Side-chain changes in an antibody against an archaeal PUA-like domain

The surface this antibody Fv covers runs from a largely hydrophobic patch around a pair of strands, across a polar helical stretch, to loops bearing charged residues and a tyrosine. It belongs to an archaeal protein containing an RNA-binding PUA-like domain of the rRNA small subunit methyltransferase F type. All structures and binding effects described here are computed, not measured.

Target sequence: MLASLNLEKKTQILDYCKERFDISKKIFDDYNWYLGSKNRIFIGPDKIERINPESIGICVFRLNKTPKPTTNFLQLFGNQIYKNVIELNKKQTTDYCNGLNLEPETDVKPGFVIVKYKKITLGCGHWNGNLLKNQIPKSRFCKINYL

Starting antibody: VH: DVQLQESGPSLVKPSQTLSLTCSVTGDSITMFQSSWIRKFPGNRLEYMGYVMLITLTAYNPSLKSRISITRDTSKNQYYLDLNSVTTEDTATYYCANLQLLYWGQGTLVTVSA VL: DIVLTQSPATLSVTPGNSVSLSCRASQSVETKVHWYQQKSHESPRLLIKAASIRESGIPSRFSGSGSGTDFTLSINSVETEDFGMYFCQQTYISNYTFGGGTKLEIK

Computed backbone of the complex, before any changes:
Amino acid sequence: MLASLNLEKKTQILDYCKERFDISKKIFDDYNWYLGSKNRIFIGPDKIERINPESIGICVFRLNKTPKPTTNFLQLFGNQIYKNVIELNKKQTTDYCNGLNLEPETDVKPGFVIVKYKKITLGCGHWNGNLLKNQIPKSRFCKINYL
Amino acid sequence: DVQLQESGPSLVKPSQTLSLTCSVTGDSITMFQSSWIRKFPGNRLEYMGYVMLITLTAYNPSLKSRISITRDTSKNQYYLDLNSVTTEDTATYYCANLQLLYWGQGTLVTVSA
Amino acid sequence: DIVLTQSPATLSVTPGNSVSLSCRASQSVETKVHWYQQKSHESPRLLIKAASIRESGIPSRFSGSGSGTDFTLSINSVETEDFGMYFCQQTYISNYTFGGGTKLEIK
Repeated sequence: MLASLNLEKKTQILDYCKERFDISKKIFDDYNWYLGSKNRIFIGPDKIERINPESIGICVFRLNKTPKPTTNFLQLFGNQIYKNVIELNKKQTTDYCNGLNLEPETDVKPGFVIVKYKKITLGCGHWNGNLLKNQIPKSRFCKINYL
Repeated sequence: DVQLQESGPSLVKPSQTLSLTCSVTGDSITMFQSSWIRKFPGNRLEYMGYVMLITLTAYNPSLKSRISITRDTSKNQYYLDLNSVTTEDTATYYCANLQLLYWGQGTLVTVSA
Repeated sequence: DIVLTQSPATLSVTPGNSVSLSCRASQSVETKVHWYQQKSHESPRLLIKAASIRESGIPSRFSGSGSGTDFTLSINSVETEDFGMYFCQQTYISNYTFGGGTKLEIK
């Protein structure tokens, strides 16, 4: 059962989105936010009737001390994100979609990043300055037959 | 290469439901998302809404009481249903991906008695 | 809703000349404005994203600028293939809206 997300945690996530990815806080005005098990944060439509909210919501963050965006979040809002982006070539995309970590050359600041190929969002990654750690869940494996 | 194609009737009577299909082909991760946009006579564009994954939708508030955007993943298709149409709903209807990079060719729907 | 006002409604130009198209938002949208071109009988094509970032494959004669409420699409040395409709769009709030368009036509 999902509980409504309190204002403090919502504010923390919105501030993170603005600071890390330059996403306008206003884009989220039409969503309801929920806290689920294991610190998972969900968004859903403005009104949910006659439907189990857990079957409709999308997990967008995990929130312990700091927000961790999910691949769902980055795929949903990728059209808003032009900051902290790592663009892959075709070989890197094949490797990344198969679950491998990468060592791209990039000036992106350390932290969570949006990983793209030909402007299509592949998912989440964590850049530490040397290694791009794959954060795509194996259940969300991307099909490799890209352009 | 991703291709989107709209299909459905070109003529709908007032008070009926306008129903369109967007078929997606080619290699694409956009299969999990679809937007609908329409262009009225006089060249005004209106973003109608989107669906992502199973049920995450957002609709233009002016349409929210009449619109439904759904998907069938087994057919790689997305659907637009617009209820209770009037002649003011006459427009060219486009499906597109969420980033608006890939657009269908558009289909003209005329609402007329 | 955020209203985007494009001006002029129609702009007549001789090929080779440069033009600027205006988009003004009813409230600040930061840099969340995008520009599309639509030629007759074609689907819209994204030109500029996030106010100033040219989309891949778009000729360098197209450029965008602005933030807040005032945005400009510039076309240096207009070519014959550039004639058509141009639309701005905001994605600052989830109710995305488009401007009314500017028709670029041959003088």

HC and LC mark residues of the antibody's heavy and light chains, numbered sequentially along each chain rather than by an antibody scheme. Each variant is made from, and compared with, the best design so far, called the parent.

The first variant combines HC Met31Gly in CDR-H1 with HC Ile54Gly in CDR-H2. Neither original residue holds a steady contact with the target. The pair is predicted to be beneficial, and both changes enter the parent. The glycines make no lasting contacts either, but nearby HC Leu56 now reaches target Ile43. More flexible loops may settle better, though the effect cannot be assigned to either glycine alone.

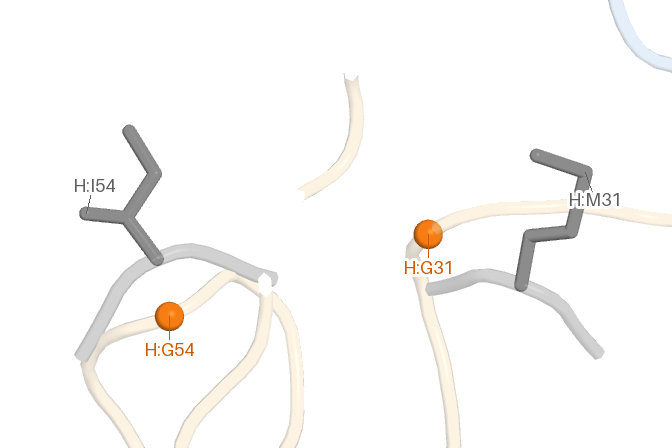
HC Met31Gly and Ile54Gly, with old side chains gray and new residues orange; target residues, blue in close-ups, are too distant to appear here. Here and below, any dashes link polar atoms that lie close in one sampled model; the description keeps to bonds found in a majority of the models.

LC Thr31Tyr enlarges a CDR-L1 residue that only grazes target Asp22. The change is predicted to weaken binding sharply, and the variant cannot be placed reliably on the target. There may be too little room for a ring here.

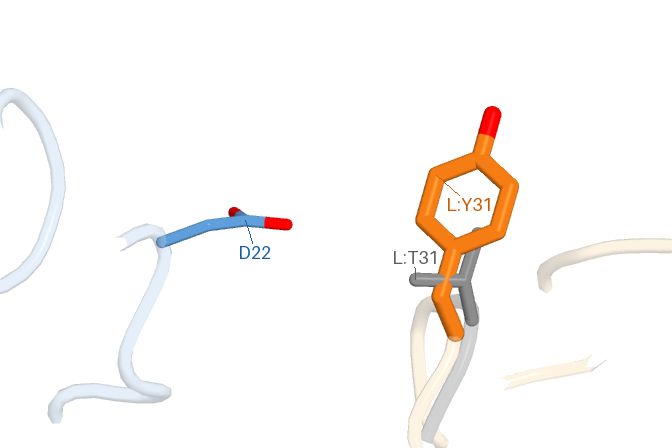
LC Thr31Tyr overlaid on the parent's pose, beside target Asp22.

In CDR-H3, HC Tyr102His replaces a tyrosine in marginal contact with target Lys118. This variant is a far poorer predicted binder, with no dependable model of the complex. So slight a contact does not explain so large a loss.

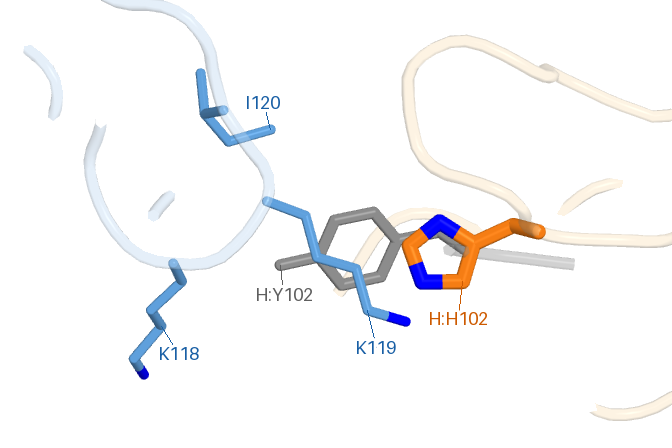
HC Tyr102His with target Lys118, Lys119 and Ile120.

LC Glu55Tyr exchanges an acid for an aromatic ring in CDR-L2, where the glutamate lies just within reach of target Lys119. It is expected to reduce affinity greatly, and the binding geometry becomes uncertain. Opposite charges attract even without close packing, so the lost charge may matter, as may the added bulk.

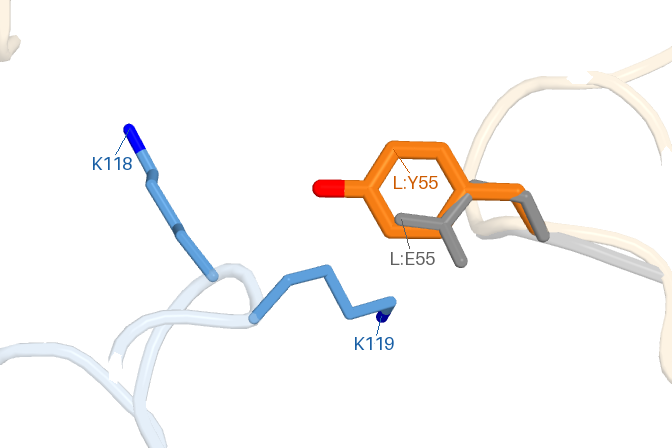
LC Glu55Tyr overlaid on the parent's pose, with target Lys118 and Lys119.

HC Gln99Asn and LC Thr91Gly shorten a side chain in each CDR3. The glutamine rests against target Asn79, while the threonine's backbone hydrogen-bonds to target Gln80. Together they are predicted to be highly deleterious, and no reliable pose emerges. Asparagine may fall short of its partner, or glycine may loosen the loop; the two effects cannot be separated.

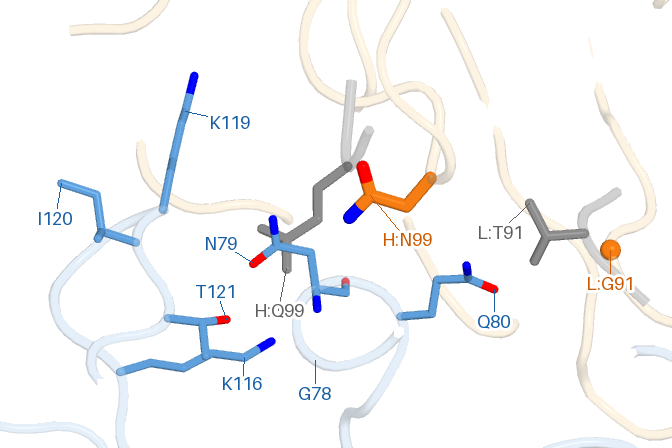
HC Gln99Asn and LC Thr91Gly, with target residues including Gly78, Asn79 and Gln80.

The next variant pairs HC Leu53Phe with HC Leu98Ile. The first leucine sits against target Ile58 and Leu76, the second against target Asn79. The combination is predicted to be harmful. Phenylalanine keeps both partners, but isoleucine loses hold of Asn79, and the hydrogen bond from LC Tyr96 to that residue disappears too. HC Leu56 also trades target Leu76 for Pro45. A looser grip on Asn79 is a plausible cause, although neither change is tested alone.

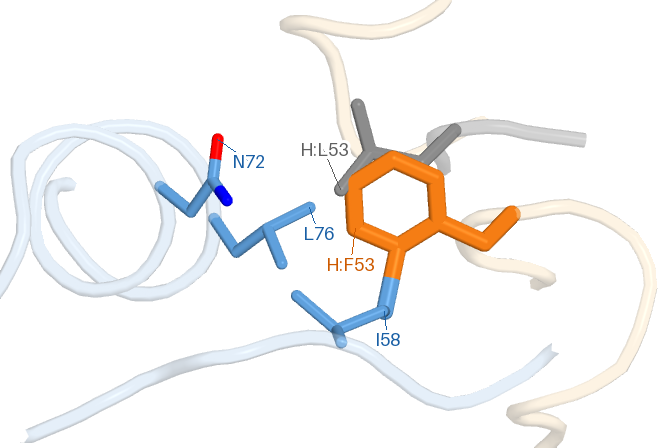
HC Leu53Phe with target Ile58, Asn72 and Leu76.

LC Thr91Phe returns to the CDR-L3 threonine whose backbone bonds to target Gln80. This change is predicted to strengthen binding and is carried forward. The ring lies against target Gln80 and Tyr82, and the antibody shifts: HC Met52 meets target Tyr31, and HC Gln99 hydrogen-bonds to the backbone of target Leu76. HC Leu56 gains target Pro45 while leaving Ile43, Ile58 and Leu76. The ring probably fills space that threonine cannot, and its effects show how one light-chain change can rearrange heavy-chain contacts.

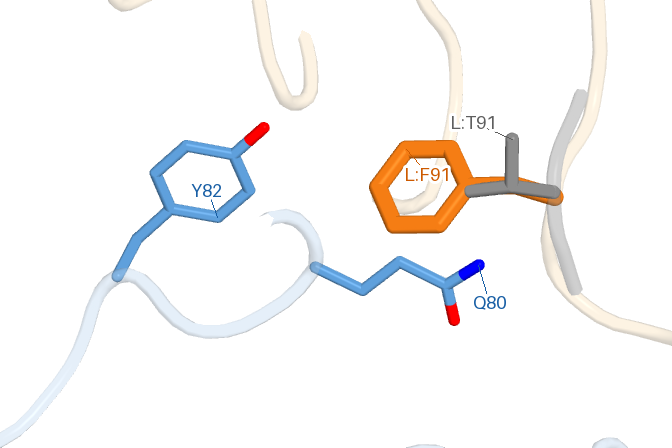
LC Thr91Phe with target Gln80 and Tyr82.

Next door, LC Tyr92Thr replaces a residue that covers target Ser24 and Lys26 and bonds to Ser24 through its backbone. The result is a poorer predicted binder. Threonine still touches Ser24 and adds a backbone-to-backbone bond with target Ile27, but the Ser24 bond and Lys26 contact are gone, as is the bond from LC Tyr96 to target Gln80. A broad ring likely suits the lysine's long hydrocarbon stem better.

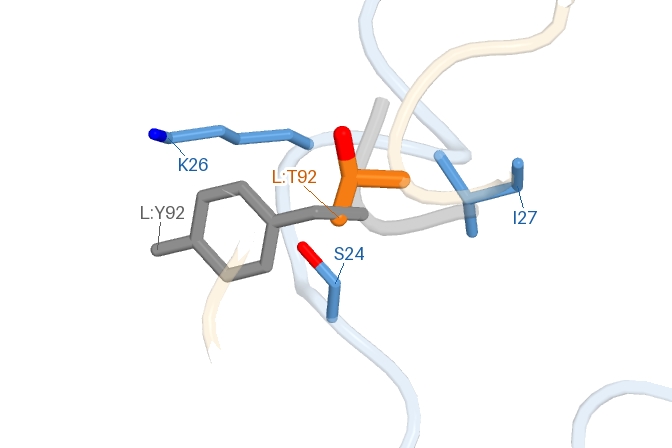
LC Tyr92Thr with target Ser24, Lys26 and Ile27.

LC Tyr92Arg alters the same tyrosine, now alongside LC Ser94Pro, which replaces a serine hydrogen-bonded to target Asp30. The pair is expected to reduce affinity. Arginine retains the backbone bond to target Ser24 but none of the ring's packing, while proline leans on target Lys26 and Ile27 and gives up Asp30. Either loss could be responsible, as could a positive charge near Lys26.

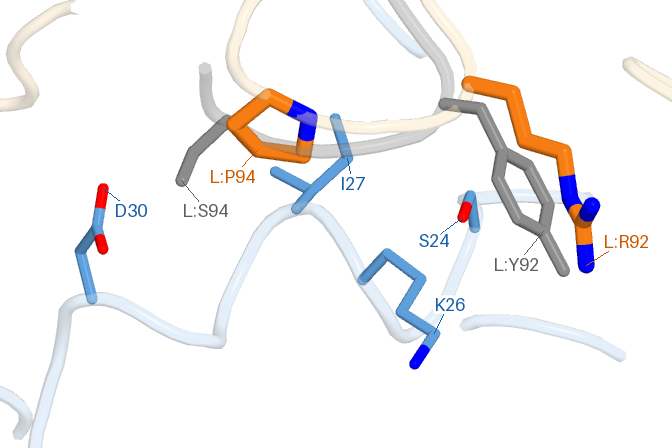
LC Tyr92Arg and Ser94Pro with target Ser24, Lys26, Ile27 and Asp30.

LC Lys32Tyr changes a CDR-L1 lysine that lies against target Asp22, forming a salt bridge and a bond to its backbone, but also sits near the like charge of target Lys18. The change is predicted to be deleterious. Tyrosine hydrogen-bonds to Lys18, Asp22 and the backbone of target Ser24; elsewhere, HC Met52 loses target Tyr31 and HC Leu56 regains target Ile58. The extra hydrogen bonds apparently do not repay the lost charge pair.

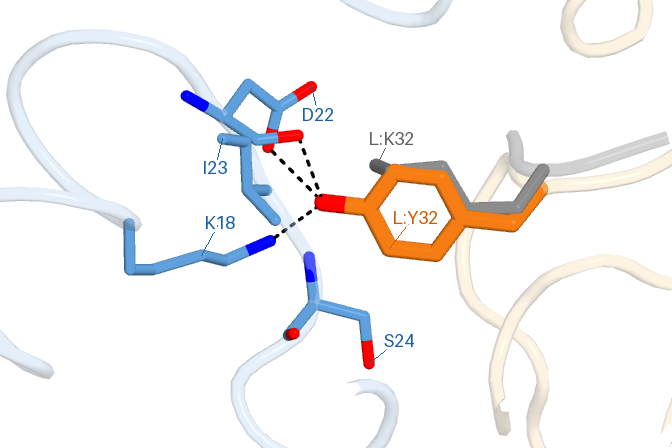
LC Lys32Tyr with target Lys18, Asp22, Ile23 and Ser24.

In CDR-H2, HC Thr55Gly removes a side chain that touches target Asn52 and Ser55 in the parent. It is expected to enhance affinity, and this variant becomes the parent. Glycine has no stable contact of its own, but HC Leu56 recovers target Ile43. As in the first variant, a more pliable loop may let the leucine seat itself better.

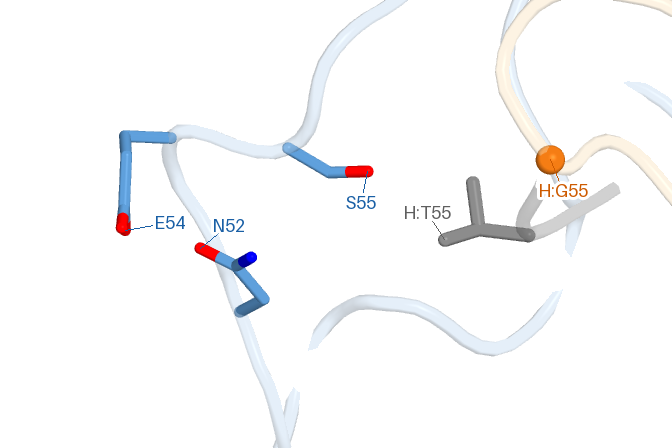
HC Thr55Gly with target Asn52, Glu54 and Ser55.

HC Leu56Thr comes together with LC Tyr96Ser. The leucine lies across target Ile43, Gly44 and Pro45, and the tyrosine hydrogen-bonds to target Asn79 and Gln80. Binding is predicted to weaken severely, leaving no trustworthy pose. Both replacements are smaller and probably fail to reach their partners, though either could account for most of the loss.

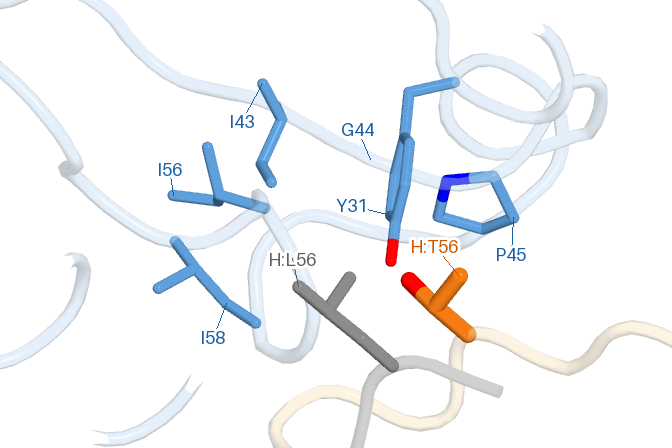
HC Leu56Thr with target residues including Ile43, Gly44 and Pro45.

LC Ile93Thr puts a polar side chain where isoleucine contacts target Lys26. The change is predicted to be neutral, so the parent keeps isoleucine. Threonine makes the same contact, suggesting that either branched side chain is enough here.

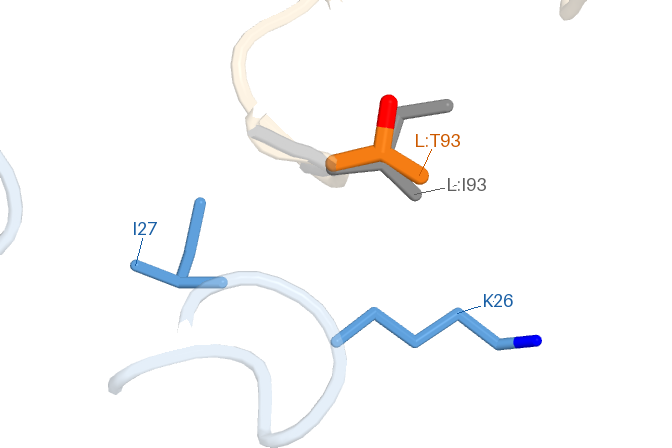
LC Ile93Thr with target Lys26 and Ile27.

HC Leu56Lys, on its own, substitutes a charged residue for the leucine on target Ile43, Gly44 and Pro45. It is predicted to be very harmful. The lysine merely brushes target Tyr31, and the antibody moves, breaking the bonds from HC Tyr50 to target Tyr31 and from LC Tyr92 to target Ser24. New contacts, including a salt bridge from LC Lys49 to target Glu87, do not compensate. This nonpolar patch seems to need a hydrophobic partner, which also fits the variant with threonine here.

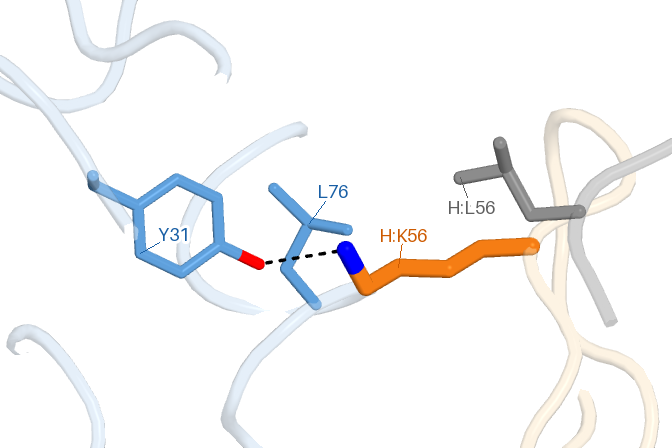
HC Leu56Lys, with the parent overlaid on the variant's pose, near target Tyr31 and Leu76.

HC Tyr102Asn revisits the CDR-H3 tyrosine, which now just skims target Lys119. The change is predicted to be harmless but brings no clear gain, and it is not kept. Asparagine makes no steady contact, while the backbone of HC Leu98 gains a bond to target Asn79. The ring thus appears dispensable in this parent, and the histidine result in an earlier one remains unexplained.

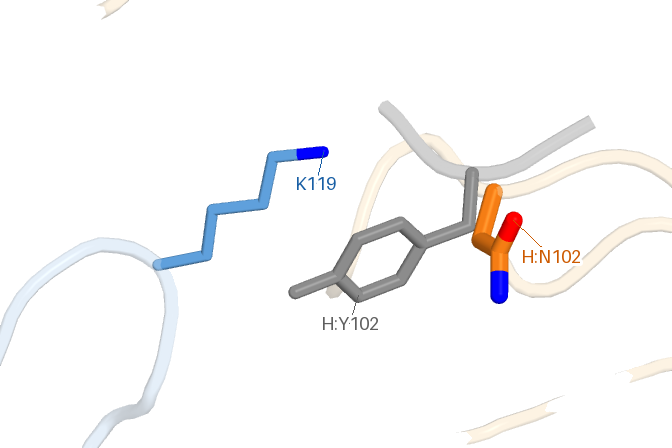
HC Tyr102Asn with target Lys119.

The best design overall carries HC Met31Gly, HC Ile54Gly, HC Thr55Gly and LC Thr91Phe. It is a far better predicted binder than the starting antibody, and its interface is modelled with confidence.

Final antibody: VH: DVQLQESGPSLVKPSQTLSLTCSVTGDSITGFQSSWIRKFPGNRLEYMGYVMLGGLTAYNPSLKSRISITRDTSKNQYYLDLNSVTTEDTATYYCANLQLLYWGQGTLVTVSA VL: DIVLTQSPATLSVTPGNSVSLSCRASQSVETKVHWYQQKSHESPRLLIKAASIRESGIPSRFSGSGSGTDFTLSINSVETEDFGMYFCQQFYISNYTFGGGTKLEIK

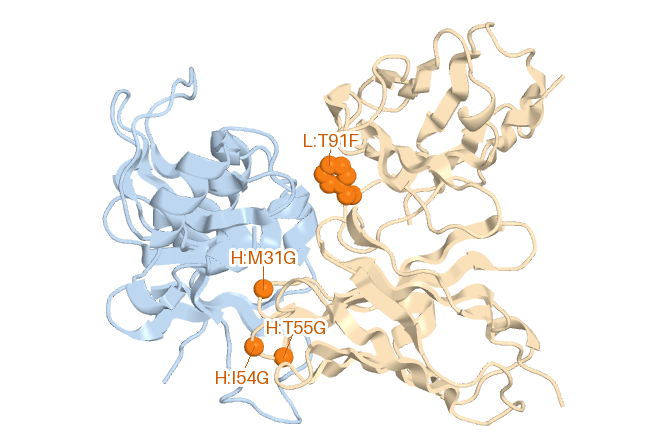
The final complex, with the target pale blue, the antibody pale orange and the changed residues as orange spheres.

The predictions favor hydrophobic side chains in CDR-H2: HC Met52 and Leu53 around target Leu76, and especially HC Leu56 on target Ile43, Gly44 and Pro45. Glycine suits HC 55, and glycines at HC 31 and 54 are favored as a pair. At the center, the preferred arrangement has an aromatic LC 91 against target Gln80 and Tyr82, with long hydrogen-bonding side chains at HC Gln99 and LC Tyr96 reaching the target's Gly78 to Gln80 stretch. Around it, the predictions favor keeping the LC Tyr92 ring over target Ser24 and Lys26, a positive LC 32 for target Asp22, and a negative LC 55 for target Lys119.

There is latitude for threonine at LC 93 and asparagine at HC 102. The predictions argue against lysine at HC 56, tyrosine at LC 31, histidine at HC 102, shortening the central side chains in combination, and trading a charge pair for a ring, even one that adds hydrogen bonds.